# Fitting a minibinder to the strands and loops of an OB fold

How does a small helical protein grip a surface where a few nonpolar side chains lie among lysines, threonines and exposed backbone? Covering nonpolar groups is generally favorable, but each polar group buried along with them needs a partner to replace the water it loses. That is the problem posed by this site on a bacterial OB-fold domain-containing protein from Streptomyces sp. WM4235.

The target sequence, which may be one domain of the protein: MTACHHFPHLGGTSTVADAKTKATDGTPVTLTGYVIQEVGPGQYKFQDVTGTITVEISREDLPPTEFNEKTKLKIRGDVDKSDTHIRVSVDIVEITA

The starting minibinder, 63 residues long: MSLMRAIPMSTIYYNAMQNRKRGLPVGFDDEDVREAARFVAENGLTADELKRYYEEMARRLAA

All structures and binding outcomes here are computed predictions, not measurements. Each step makes one mutation in the template, the best binder so far, and is judged against it.

## Step 1: A to K at position 58

Changing A to K at position 58, in the binder's third helix, increases predicted affinity. The alanine only grazes target V49, whereas the lysine rests against it, although binder M57 loses its contact with target Q47. Lysine carries its charge at the end of a long hydrocarbon stem, and that stem probably covers the valine better than a methyl group can. K58 joins the template.

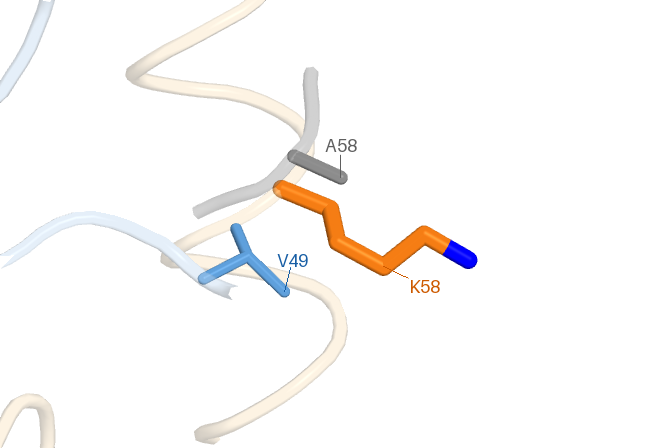
A to K at position 58 beside target V49, with the old side chain in gray, the new one in orange and the target in blue. Dashes in these pictures mark polar contacts in a single prediction; only those that persist from model to model count as bonds in the text.

## Step 2: A to E at position 63

The mutation of A to E at position 63, the binder's last residue, leaves predicted affinity about the same. Both residues hydrogen bond to target K72 through their backbone, and the new carboxylate forms no salt bridge. Binder L61 loses touch with target G33, at no evident net cost. The template keeps its alanine.

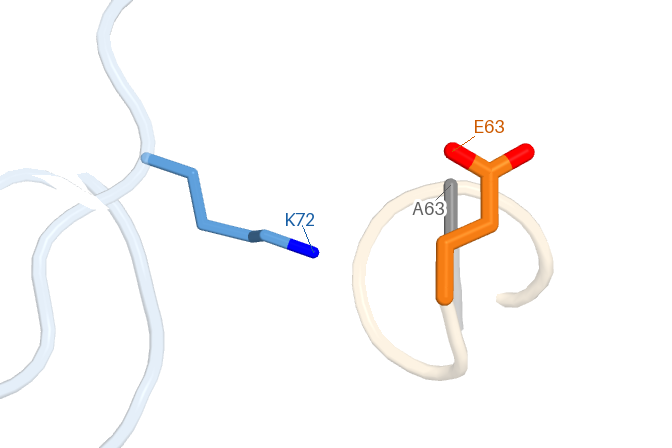
A to E at position 63, shown with target K72.

## Step 3: G to P at position 27

In the loop after the binder's first helix, G to P at position 27 is predicted to impair binding severely. The glycine backbone hydrogen bonds to target K20 and to the backbone of target T52; with proline, no reliable bound structure emerges. Proline lacks an amide hydrogen and restricts backbone angles, either of which could disrupt this pairing. The mutation is dropped.

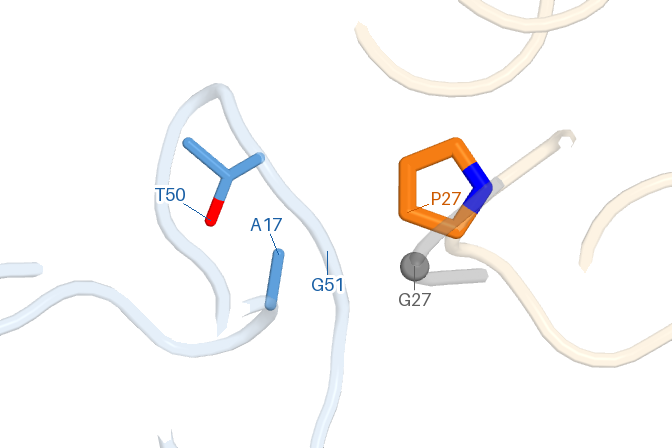
G to P at position 27, near target A17, T50 and G51.

## Step 4: D to P at position 29

Predicted affinity decreases sharply with D to P at position 29, in the same loop. The aspartate forms a salt bridge with target K20, while the variant cannot be placed on the target with confidence. Proline both removes the charge and constrains the loop, and this step cannot separate the two effects. D29 stays.

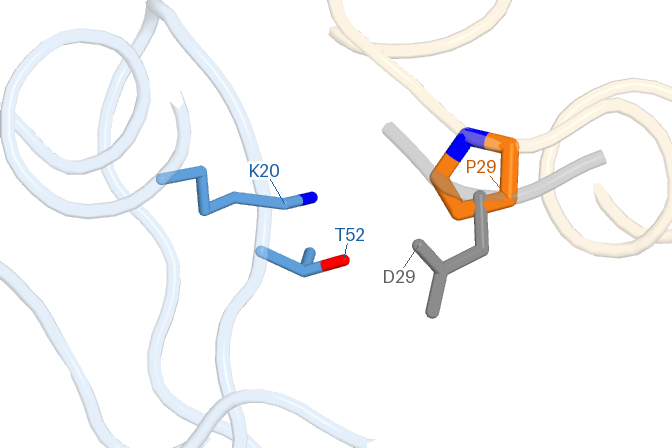
D to P at position 29, with target K20 and T52.

## Step 5: D to Y at position 29

Mutating D to Y at position 29 greatly decreases predicted affinity. Tyrosine leaves the backbone freer than proline does, yet the binding mode is again uncertain. Neither replacement can make the salt bridge to target K20, which suggests that the negative charge matters. The template is unchanged.

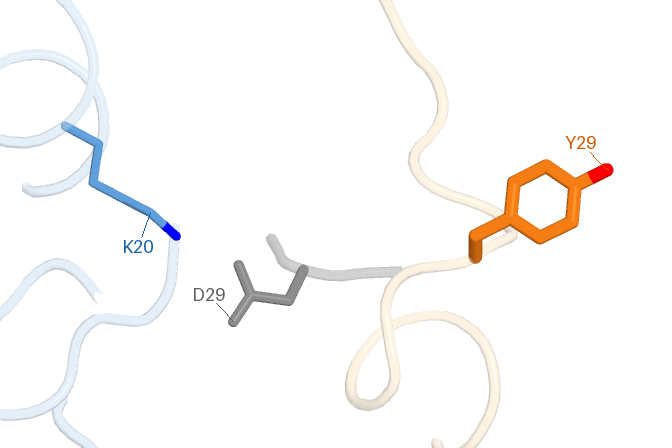
D to Y at position 29 near target K20, with the variant overlaid on the template's pose.

## Step 6: D to W at position 32

In the binder's second helix, D to W at position 32 is predicted to impair binding greatly. The aspartate lies against target K45, forms a salt bridge with it and hydrogen bonds to target T52. The variant yields no trustworthy complex, plausibly because a bulky, neutral indole cannot fill the role of a compact carboxylate. D32 is retained.

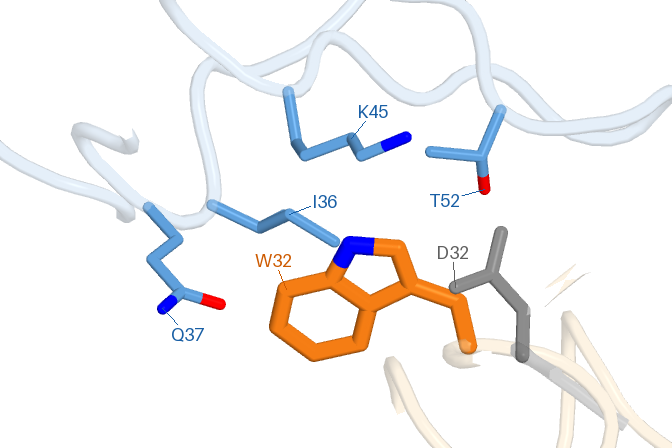
D to W at position 32, among target I36, Q37, K45 and T52.

## Step 7: L to E at position 61

A large decrease in predicted affinity follows L to E at position 61, in the third helix. The leucine nestles among target T32, G33, Y34, D48, V49 and K72. No dependable structure is found for glutamate, but burying a charge here, close to the target's acidic D48, would likely be costly. The template keeps L61.

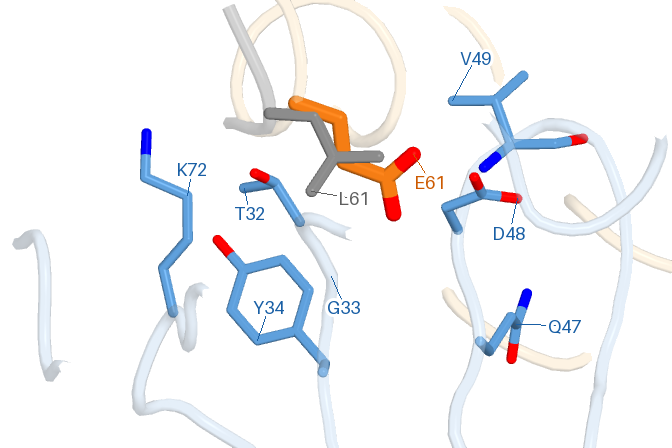
L to E at position 61, overlaid on the template's pose, with target residues including Y34, D48 and K72.

## Step 8: F to L at position 28

Back in the binder's loop, F to L at position 28 strongly decreases predicted affinity. The phenylalanine lies across target Q47, V49, T50, G51 and T52, whereas the leucine variant has no well-defined placement. The contacts do not explain so large an effect, though nonpolar character alone is evidently not enough here. The mutation is discarded.

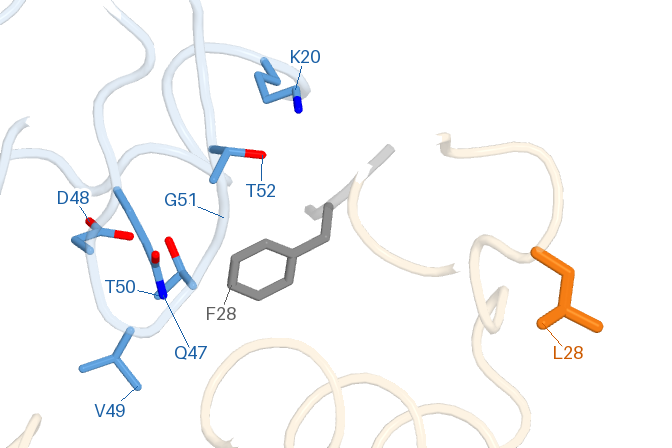
F to L at position 28, overlaid on the template's pose, with target K20 and Q47 through T52.

## Step 9: A to I at position 62

Near the end of the third helix, A to I at position 62 is predicted to impair binding. Neither residue makes a consistent contact with the target, but binder M4 loses its contact with target E69. The cause is unclear; isoleucine branches close to the backbone and may suit the helix less well than alanine. A62 remains.

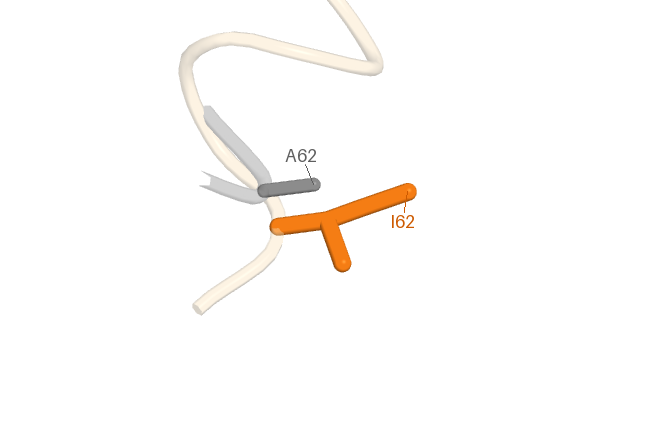
A to I at position 62, with no target residue near enough to draw.

## Step 10: R to H at position 60

Predicted affinity decreases with R to H at position 60, also in the third helix. The backbone hydrogen bond to target K72 survives. Elsewhere, binder M57 gains contact with target Q47 and D48, while binder M4 parts from target E69. These shifts offer no clear explanation, and they show that added contacts need not mean a better design. R60 stays.

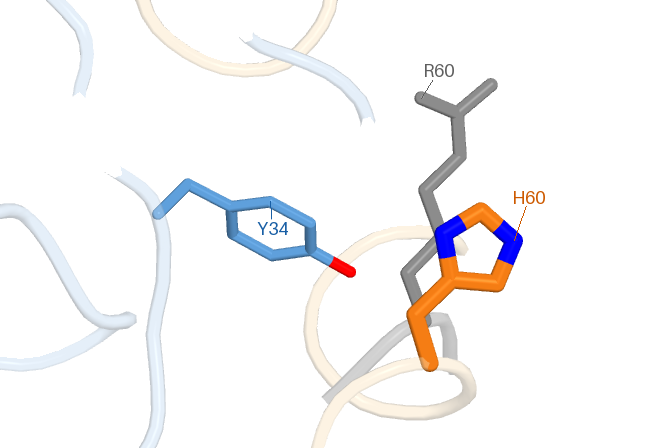
R to H at position 60, shown with target Y34.

## Step 11: L to F at position 61

The mutation of L to F at position 61 is predicted to impair binding severely. Leucine's fit against target Y34 and its neighbors gives way to an unresolved binding mode. Since a charged residue and a larger aromatic one both fare badly, this spot appears to select for shape as well as nonpolar character. Leucine is kept.

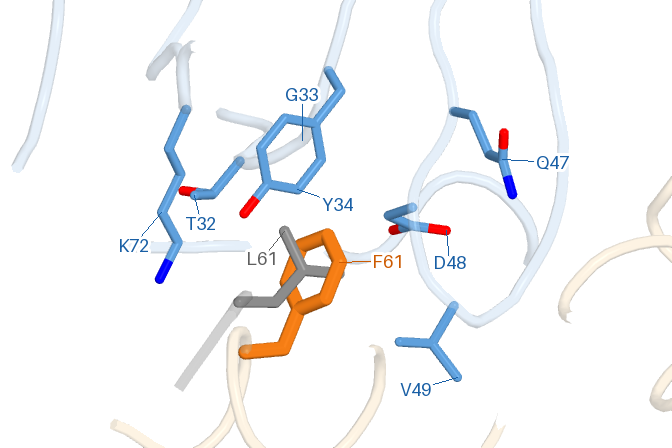
L to F at position 61, with target residues including T32, Y34, V49 and K72.

## Step 12: G to L at position 27

Changing G to L at position 27 decreases predicted affinity. Leucine preserves the backbone hydrogen bonds to target K20 and T52, and even adds packing against A17 and T21 in the target's helix. Together with the proline result, this suggests that the loop prefers a conformation most easily reached by glycine, so that strain outweighs the new packing. The template retains G27.

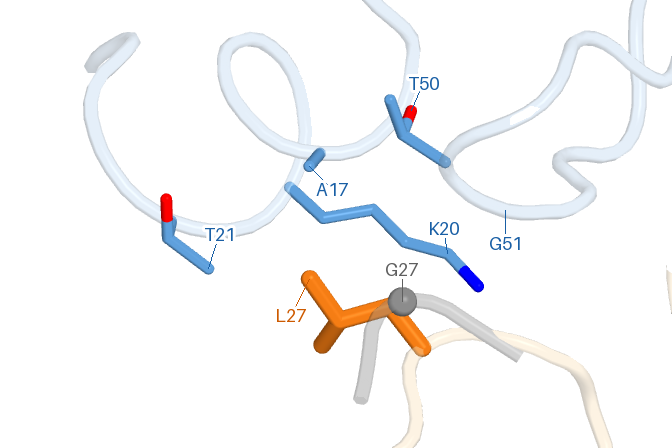
G to L at position 27, near target A17, K20, T21, T50 and G51.

## Step 13: I to Q at position 12

In the binder's first helix, I to Q at position 12 is predicted to impair binding. Isoleucine sits against target Q47, while glutamine merely brushes target Q47, G51 and T52. Binder M4 also loses contact with target K70. The likely cost is trading nonpolar packing for an amide that finds no hydrogen-bond partner on the target. I12 is kept.

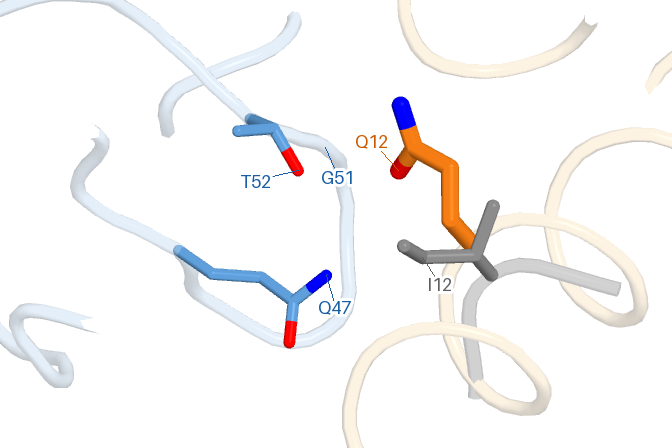
I to Q at position 12, with target Q47, G51 and T52.

## Step 14: F to S at position 28

With F to S at position 28, predicted affinity increases sharply. The ring's broad contact is gone, but serine sits against target T52 and hydrogen bonds to its backbone. New packing also appears between binder I12 and target T52, binder N15 and target T50, and binder P25 and target T21.

A reasonable inference is that the small hydroxyl side chain satisfies exposed backbone while letting its neighbors settle closer. Leucine would offer neither that bond nor the ring's broad face, which may explain step 8. S28 enters the template alongside K58.

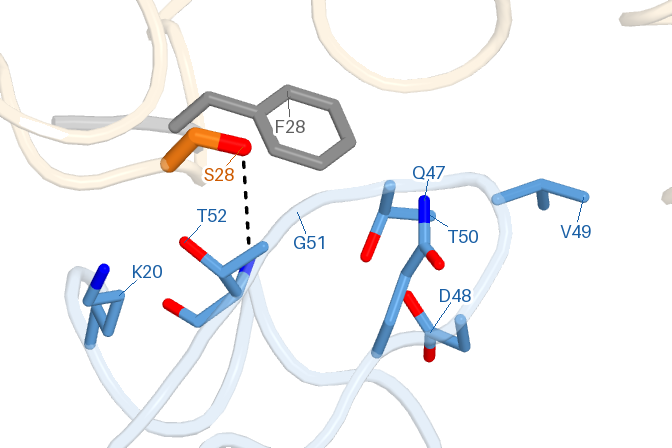
F to S at position 28, with target K20 and Q47 through T52.

## Step 15: P to L at position 8

Mutating P to L at position 8, in the first helix, is predicted to improve binding. Leucine keeps proline's backbone hydrogen bond to target Q47 and adds packing against target Y34, I36, Q47 and E69. Binder M4 now reaches target Y34, binder R5 forms a salt bridge with target E69, and binder Y54 meets target V49. Better coverage of nonpolar surface probably helps, and removing a proline may also steady the helix. L8 is carried forward.

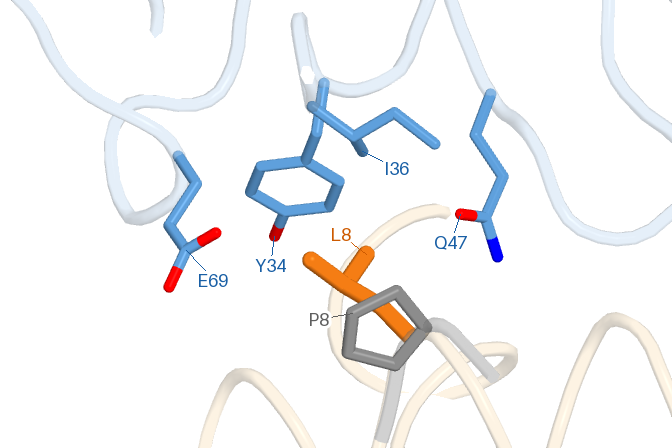
P to L at position 8, among target Y34, I36, Q47 and E69.

## Step 16: T to I at position 11

One helical turn along, T to I at position 11 greatly decreases predicted affinity. Threonine rests against target V49, but the isoleucine variant gives no credible bound arrangement. Extra bulk or the missing hydroxyl could be responsible; the contacts do not say which. T11 stays.

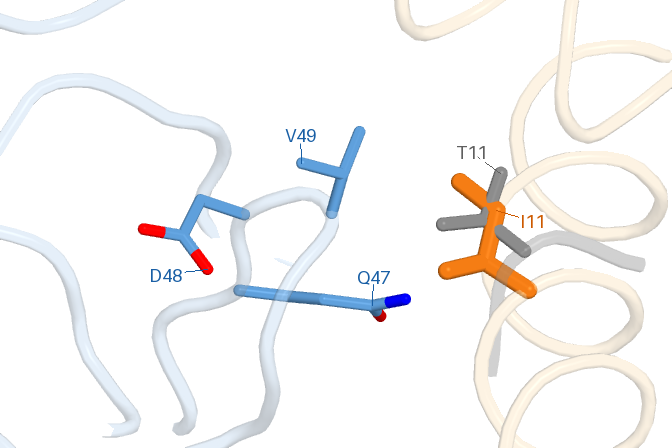
T to I at position 11, beside target Q47, D48 and V49.

## The resulting design

The best design comes from step 15 and combines P to L at position 8, F to S at position 28 and A to K at position 58. Its predicted affinity is far higher than that of the starting binder, and its interface is modelled with confidence.

Its sequence: MSLMRAILMSTIYYNAMQNRKRGLPVGSDDEDVREAARFVAENGLTADELKRYYEEMKRRLAA

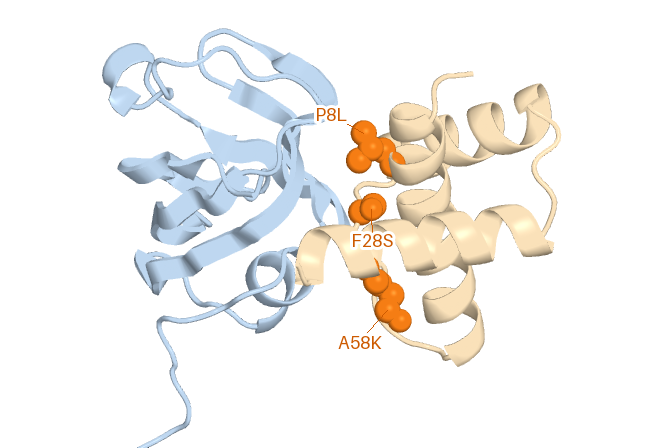
The whole final complex, with the target in pale blue, the binder in pale orange and the side chains that differ from the start as orange spheres.

## What this target wants from a binder

The predictions favor a compact, polar loop against target T52, with glycine at binder position 27 for backbone pairing and serine at 28 for a further hydrogen bond. They also favor acidic side chains at binder positions 29 and 32, facing target K20 and K45. Binder E31 joins these salt bridges in the final model, though it is untested.

Around target Y34, Q47 and V49, the preference is for well-fitted packing: leucine at binder positions 8 and 61, isoleucine at 12, threonine at 11 and the long stem of lysine at 58.

The predictions argue against proline at binder positions 27 and 29, leucine at 27 and 28, loss of either aspartate, glutamine at 12, and glutamate or phenylalanine at 61. Isoleucine at 11 or 62 and histidine at 60 are also disfavored, for less clear reasons. Added nonpolar bulk seems to help only where there is room for it; beside the backbone of target T52, a small hydrogen-bonding side chain is predicted to serve better.